# Side-chain replacements in a nanobody against a Paenibacillus LigA-related protein

The site on this DNA ligase LigA-related protein from Paenibacillus is largely helical and mixes hydrophobic side chains with charged and polar ones. A binder must cover the former while leaving the latter water or a bonding partner. All structures and binding effects described here come from computational prediction, not from experiment.

Target sequence, possibly a single domain: MTSRNDDFLTVATIMQRRRQFLVHSFLYYVLDESFISDGQFNDWCRELIQLQADHPDLCADLPYHELTKNLNTDFSAEAMGIGKSDYPLPIVSAALFTLHQHKKSKTAFKNFAEKYGYGLES

Starting nanobody: QVQLQESGGGLVQAGGSLRLSCAASGRTDGIGLSGWFRQAPGKEREFVAAILSSNGKTYDADSVKGRFAISRDNAKNTVYLQMNSLKPEDTAVYYCAAHVELIGSKSGGYPIYWGQGTQVTVSS

Structure prediction before any mutation:
Amino acid sequence: MTSRNDDFLTVATIMQRRRQFLVHSFLYYVLDESFISDGQFNDWCRELIQLQADHPDLCADLPYHELTKNLNTDFSAEAMGIGKSDYPLPIVSAALFTLHQHKKSKTAFKNFAEKYGYGLES
Amino acid sequence: QVQLQESGGGLVQAGGSLRLSCAASGRTDGIGLSGWFRQAPGKEREFVAAILSSNGKTYDADSVKGRFAISRDNAKNTVYLQMNSLKPEDTAVYYCAAHVELIGSKSGGYPIYWGQGTQVTVSS
């Protein structure tokens, strides 16, 4: 049973780990890019799995529930059947923006995203 | 890089009402969850209420359920806590909190930004 006093931190953590899972899975499986270690990604996935198991009543109303509810110890969006077209546009945009910052690209974000095949606004 | 500023605290008699405000400034477009905590002297800070930016769902601590209501005005980047039927036990410093996703960070952390706090004192 979840402590009500911790709901804010629990909800915030689930939201962030869901987006981190999707963003870095998109980078890895769709763009063939990675700038976090496998260990870091796996630790985030393990935390998310545990939080969702411990707090089922909190999870259903949070963003990206359907894409993340079946995350298991494979830590693999590909094994879950999440393909290129399944990633929501906000996740794709966040992933490309994060990659742009990581690479320290001097190219405008719109032009950077177009190199990967995406017509995105900055 | 979010700054939070609470206002609306003060002294009120038991049974009275106050509305707290939390104005957010800086890079506020990434705020996904906003909330209120409180800390009475000699006690640990405790959760009071939270609101999701995505769908407006709210979460309330049992001790305030039915008496307090959190709400958000997105145009003003401001979160409110309406406090009704106040009790002496509600006396505390009330802190605003916001969770902002660090999408552009390599860090595993999740930043929670806190306001400076506003005193609420409920007299018997």

Numbering is sequential along each chain rather than by antibody convention. Initially, nanobody Leu33, Phe37, Phe47, Ala50, Ala97, His99 and Ile112 surround target Phe8, while CDR2 reaches target Asp61 and Leu62.

Each mutant is built on and compared with the baseline, the best design so far, and its replacements are kept only if it becomes the new baseline. Replaced residues always belong to the nanobody.

## 1. S34A + Y110F

S34A + Y110F is a better predicted binder and becomes the baseline. In CDR3, Phe110 keeps the tyrosine's packing against target Thr13 and Gln16 and adds Leu9, while CDR1 position 34 still only grazes target Phe8. Both replacements remove a hydroxyl, which may ease burial, but their contributions cannot be separated.

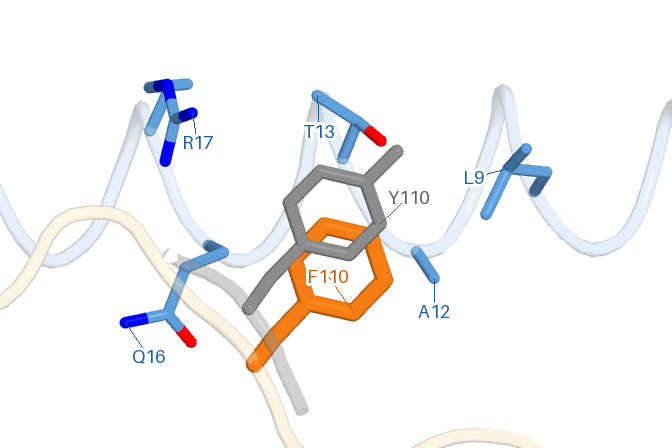
Y110F beside target Leu9, Thr13 and Gln16, with the old side chain gray, the new one orange and target residues blue. Only one of the repeated predictions is pictured each time, with dashes for its possible hydrogen bonds; a bond that most other predictions lack is treated as absent in the text.

## 2. D29Y + S107D

The modelled interaction gets weaker with D29Y + S107D. Tyr29 gains a hydrogen bond to target Ser93, and position 107 trades a backbone hydrogen bond to target Gln20 for contact with Trp44. The nanobody shifts, and CDR2 loses hydrogen bonding and packing at target Asp61, which may outweigh the gains.

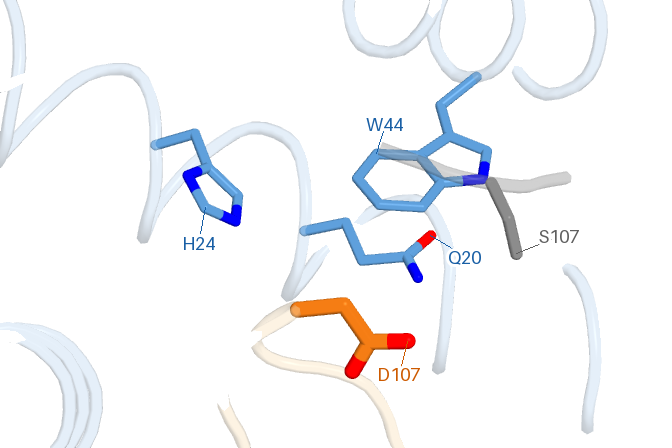
S107D near target Gln20 and Trp44, with the old binder overlaid on the new pose.

## 3. L33F + L102Y

L33F + L102Y has a strongly negative predicted effect. No reliable binding geometry emerges. Baseline Leu33 fits against target Phe8, Val11 and Ala12, where a rigid ring may be too bulky, although replacing Leu102, whose backbone bonds to target Arg19, could also matter.

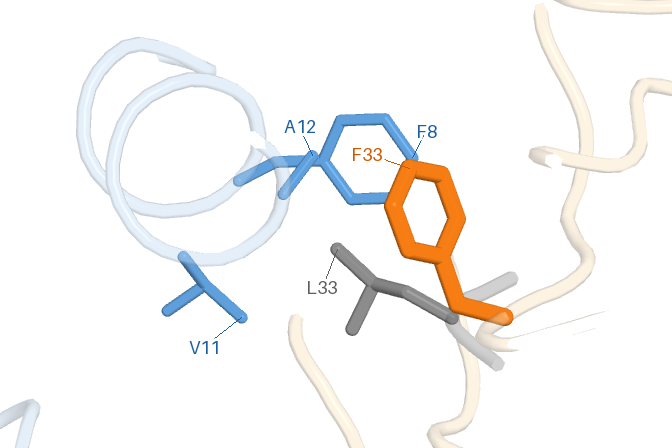
L33F with target Phe8, Val11 and Ala12.

## 4. L52P + K106T

L52P + K106T is a much poorer predicted binder. Pro52 retains target Met15 but loses Leu62, and Thr106 retains target Ile36 but loses Phe35. The salt bridge from nanobody Lys57 to target Asp61 also disappears, perhaps because proline constrains the CDR2 backbone.

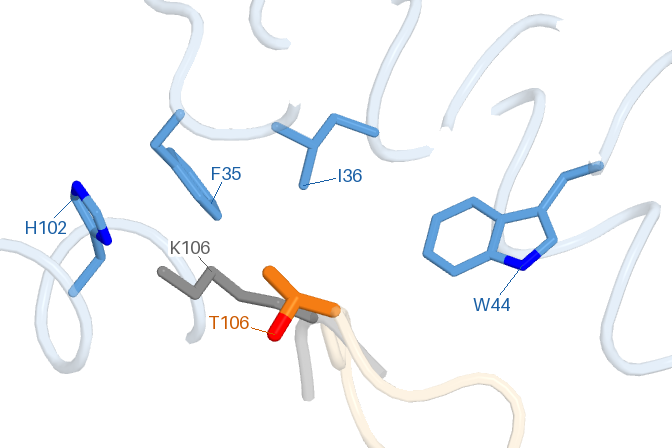
K106T near target Phe35 and Ile36.

## 5. N55K + Y59R + G108R + F110W

With N55K + Y59R + G108R + F110W, the modelled interaction gets much weaker. The mutant cannot be placed confidently. Positive charges replace Asn55, which bonds to the backbone of target Asp61, Tyr59, which covers target Val11 and Leu58, and Gly108, whose backbone bonds to target Arg17. Repulsion or crowding, including from Trp110, is plausible.

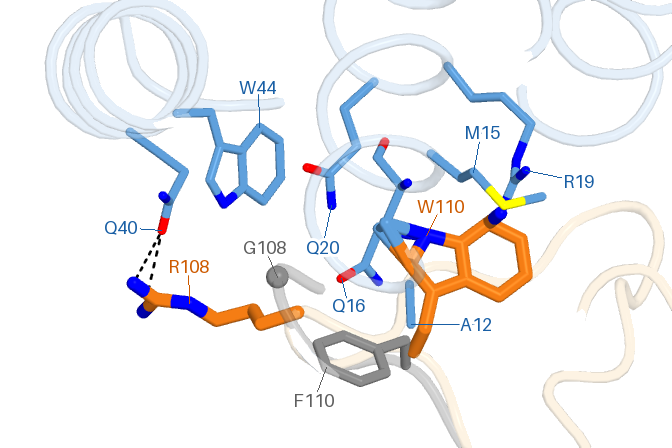
F110W and G108R near target Gln16, Arg19 and Gln20.

## 6. G32F + F110S

The predicted effect of G32F + F110S is strongly negative. Phe32 packs against target Met15, but Ser110 gives up the ring's contacts with target Leu9, Thr13 and Gln16 and merely brushes Arg19. The pose moves and nanobody Leu52 loses Met15, so the new ring appears to displace existing packing.

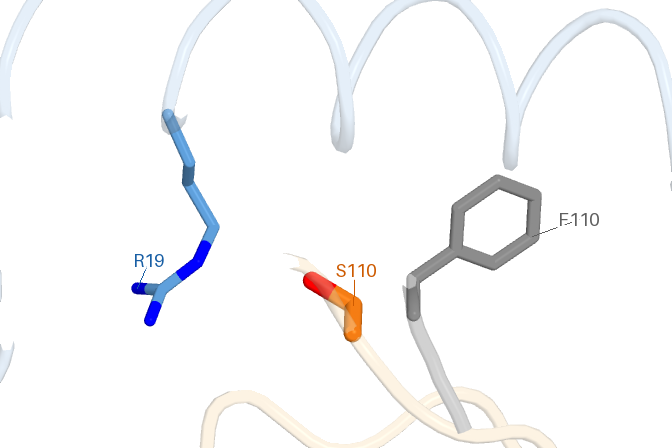
F110S near target Arg19, with the old binder overlaid on the new pose.

## 7. L33I + G35R + K57E + Y59F

L33I + G35R + K57E + Y59F gives a far poorer predicted binder. Its placement is uncertain. Glu57 puts a negative charge where lysine paired with target Asp61, and Arg35 brings charged bulk near target Phe8. Either could overshadow the subtler replacements at 33 and 59.

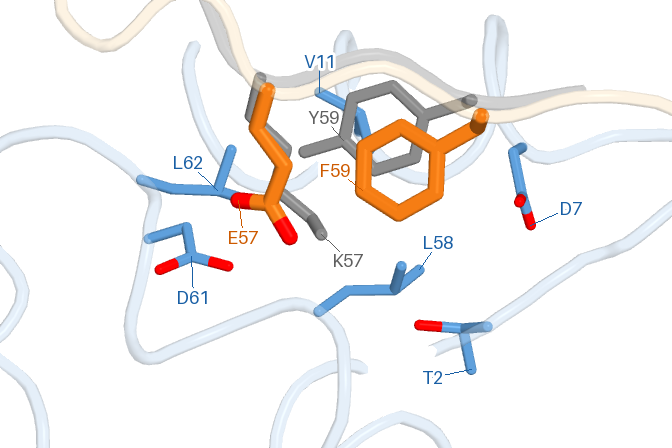
Y59F and K57E near target Val11, Leu58 and Asp61, with the mutant overlaid on the baseline pose.

## 8. G32L + G35R

G32L + G35R greatly weakens the modelled interaction. No dependable pose is found. These CDR1 glycines lightly touch target Met15 and Phe8, respectively, and may leave too little room for large side chains.

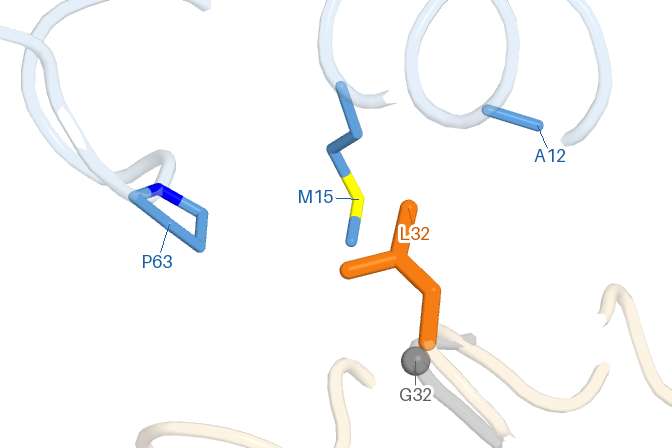
G32L near target Ala12 and Met15, with the mutant overlaid on the baseline pose.

## 9. A50L + Y59F + L102I + F110Y

For A50L + Y59F + L102I + F110Y, the predicted effect is negative. Leu50 reaches target Asp7 and Val11, both of which Phe59 loses. The backbone bonding at 102 moves from target Arg19 to Gln16 and Gln20, and Tyr110 hydrogen-bonds to target Arg17 and Glu47. Nanobody Lys106 loses target Phe35, but the contacts do not clearly explain the decline.

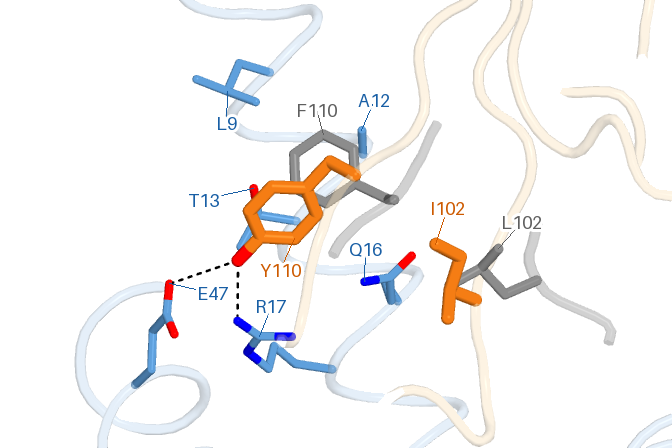
F110Y and L102I with target Gln16, Arg17 and Glu47.

## 10. G35S + G109L

G35S + G109L is a much poorer predicted binder. Ser35 presses against target Phe8, while Leu109 only skims target Gln16 and Gln20. The nanobody shifts, separating its Leu33 from target Val11 and its Tyr59 from target Leu58. Even a small side chain at 35 may crowd Phe8, though lost flexibility at 109 is another explanation.

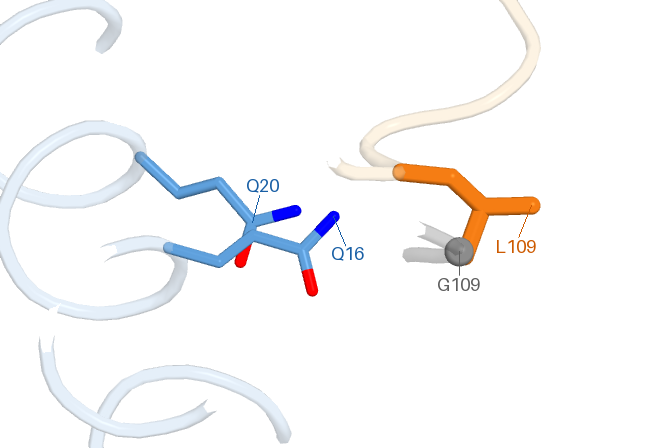
G109L beside target Gln16 and Gln20.

## 11. G32R + L33Y + L52M + Y59D

The modelled interaction becomes far weaker with G32R + L33Y + L52M + Y59D. No trustworthy complex results. Arg32 and Asp59 introduce charges near target Met15 and Val11, a likely poor match, while both leucines covering this hydrophobic surface change shape.

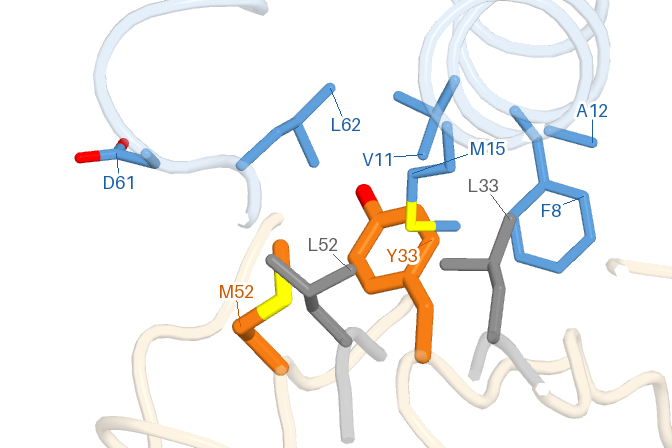
L33Y and L52M near target Phe8, Val11, Met15 and Leu62.

## 12. G32S + A34V + Y59H + K106S

G32S + A34V + Y59H + K106S has a large negative predicted effect. The pose is unresolved. Histidine offers target Val11 and Leu58 a smaller, more polar ring, and serine probably cannot match lysine's reach to target Phe35 and Ile36. The CDR1 replacements may also contribute.

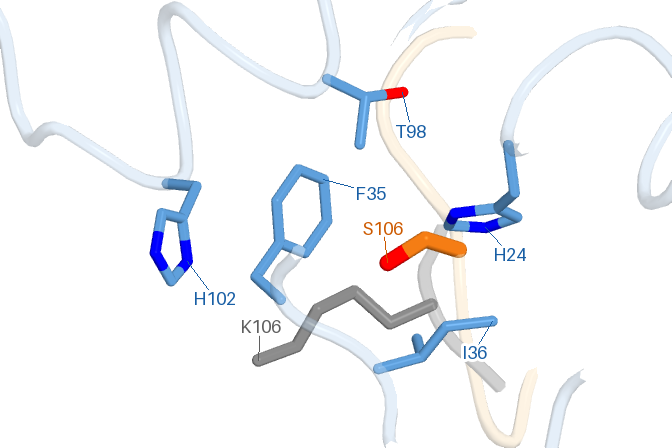
K106S near target Phe35 and Ile36, with the mutant overlaid on the baseline pose.

## 13. G35Y + L52S + Y59F + E101R

G35Y + L52S + Y59F + E101R makes a far poorer predicted binder. It lacks a credible pose. Arg101 would face target Arg19, formerly the glutamate's salt-bridge partner. Ser52 removes hydrophobic cover from target Met15 and Leu62, and Tyr35 may crowd target Phe8.

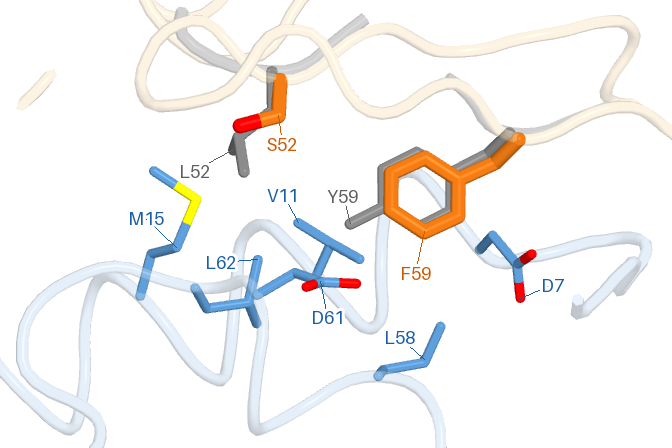
Y59F and L52S near target Val11, Met15, Leu58 and Leu62, with the mutant overlaid on the baseline pose.

## 14. L33F + S54G + I103T + G104M

The predicted effect is strongly negative for L33F + S54G + I103T + G104M. No convincing arrangement forms. In the baseline, Ile103 rests against target Phe97 and the Gly104 backbone bonds to target Thr98. Suspicion falls on Phe33, shared with mutant 3, but it is never tested alone.

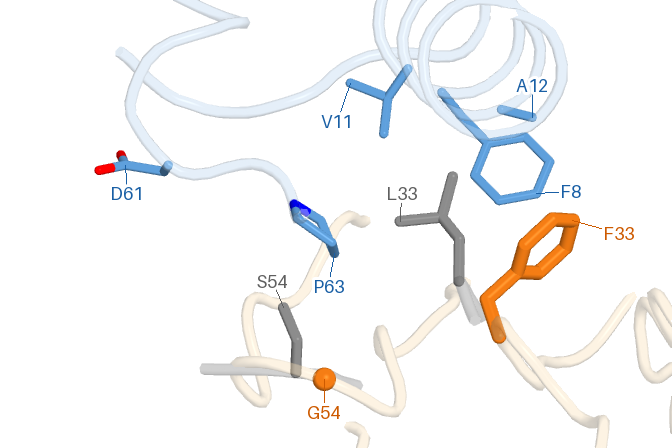
L33F and S54G near target Phe8, Val11, Asp61 and Pro63.

## 15. L33Y + L102F + F110V + I112L

L33Y + L102F + F110V + I112L weakens the modelled interaction. Tyr33 keeps target Phe8 and Val11, so a ring can fit here, but it loses Ala12. Phe102 makes no stable contact, Val110 only brushes target Gln16, and Leu112 preserves contact with Phe8. Thinner packing along the helix probably contributes.

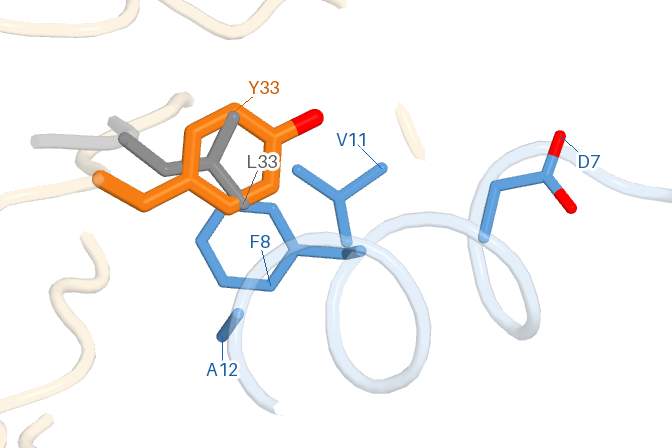
L33Y beside target Phe8, Val11 and Ala12.

## 16. N55D + G108N

N55D + G108N is a much poorer predicted binder. Asp55 loses the hydrogen bond to the backbone of target Asp61, plausibly because carboxylate lacks asparagine's donor and repels nearby acids. Asn108 loses the backbone bond to target Arg17 and scarcely reaches Trp44.

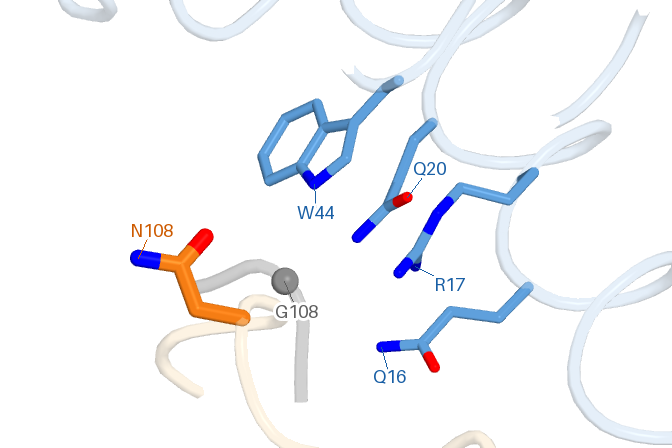
G108N near target Arg17 and Trp44.

## 17. S54Q + G108N

The predicted effect of S54Q + G108N is negative. Gln54 packs against target Pro63 and Asn108 hydrogen-bonds to target Trp44, but the backbone bond to Arg17 is again absent. The milder decline than in mutant 16 suggests that N55D is costly, although Gln54 could be compensating here.

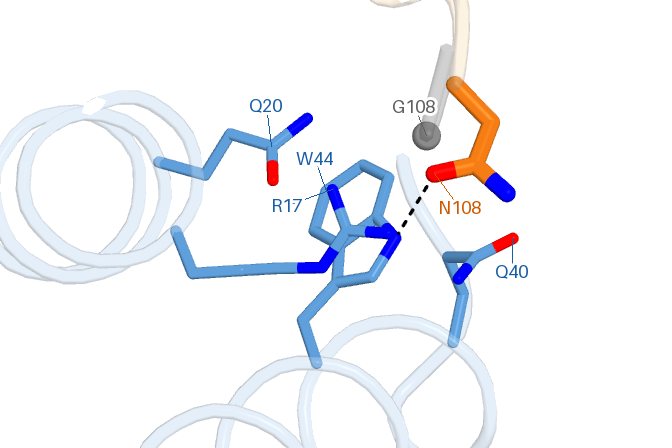
G108N with target Arg17, Gln20 and Trp44.

## 18. G32A + I103E + G104Y + S107D

G32A + I103E + G104Y + S107D strengthens the modelled interaction and becomes the baseline. Ala32 turns a glancing contact with target Met15 into packing, a plausible benefit of one added methyl. The CDR3 replacements give up packing on target Phe97 and backbone bonds to Thr98 and Gln20, leaving only light contacts, so the gain is not fully explained. Asp107, also in mutant 2, is evidently tolerable in this combination.

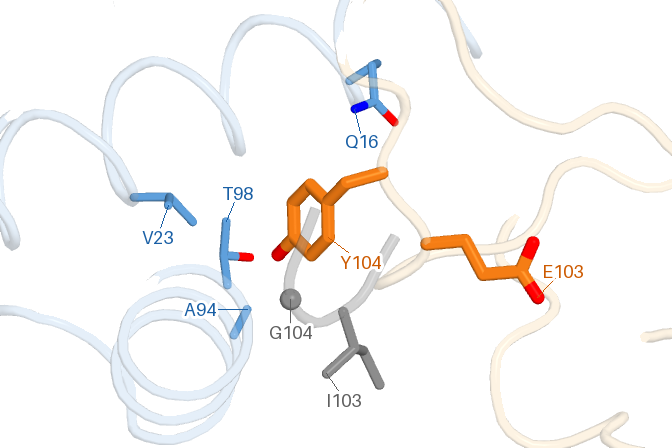
G104Y and I103E near target Gln16 and Thr98, with the old binder overlaid on the new pose.

## What the predictions favor

The best design carries G32A + S34A + I103E + G104Y + S107D + Y110F. It is a far better predicted binder than the starting nanobody, with a moderately confident interface.

Final sequence: QVQLQESGGGLVQAGGSLRLSCAASGRTDGIALAGWFRQAPGKEREFVAAILSSNGKTYDADSVKGRFAISRDNAKNTVYLQMNSLKPEDTAVYYCAAHVELEYSKDGGFPIYWGQGTQVTVSS

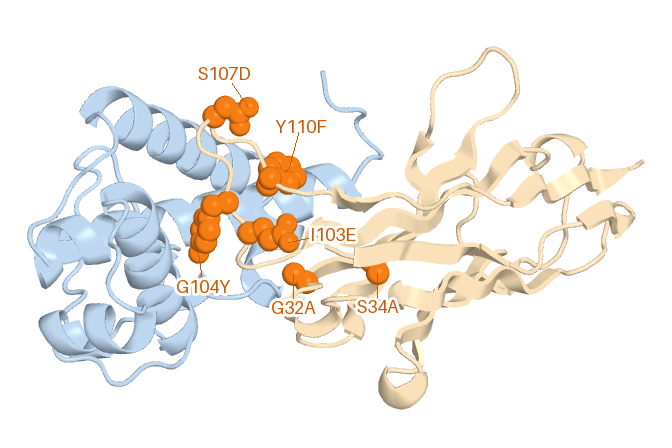
The final complex, with the target pale blue, the binder pale orange and side chains that differ from the start as orange spheres.

Because replacements always come in groups, preferences at single positions are inferences. The predictions favor a close hydrophobic fit around target Phe8, Val11, Ala12 and Met15. On the nanobody, this means leucine at 33 and 52, aromatic rings at 37, 47 and 59, alanine at 32 and glycine at 35. Phe110 extends the cover to target Leu9, Thr13 and Gln16.

At the polar rim, the predictions favor nanobody Asn55 and Lys57 facing target Asp61, Glu101 beside target Arg19, and Gly108 bonding through its backbone to target Arg17. Several contacts made by CDR3 positions 103 to 107 appear expendable. The changes to avoid are bulk or charge near target Phe8 and Met15, small side chains at 110, like charges facing Asp61 or Arg19, and new peripheral contacts that come at the expense of the central packing.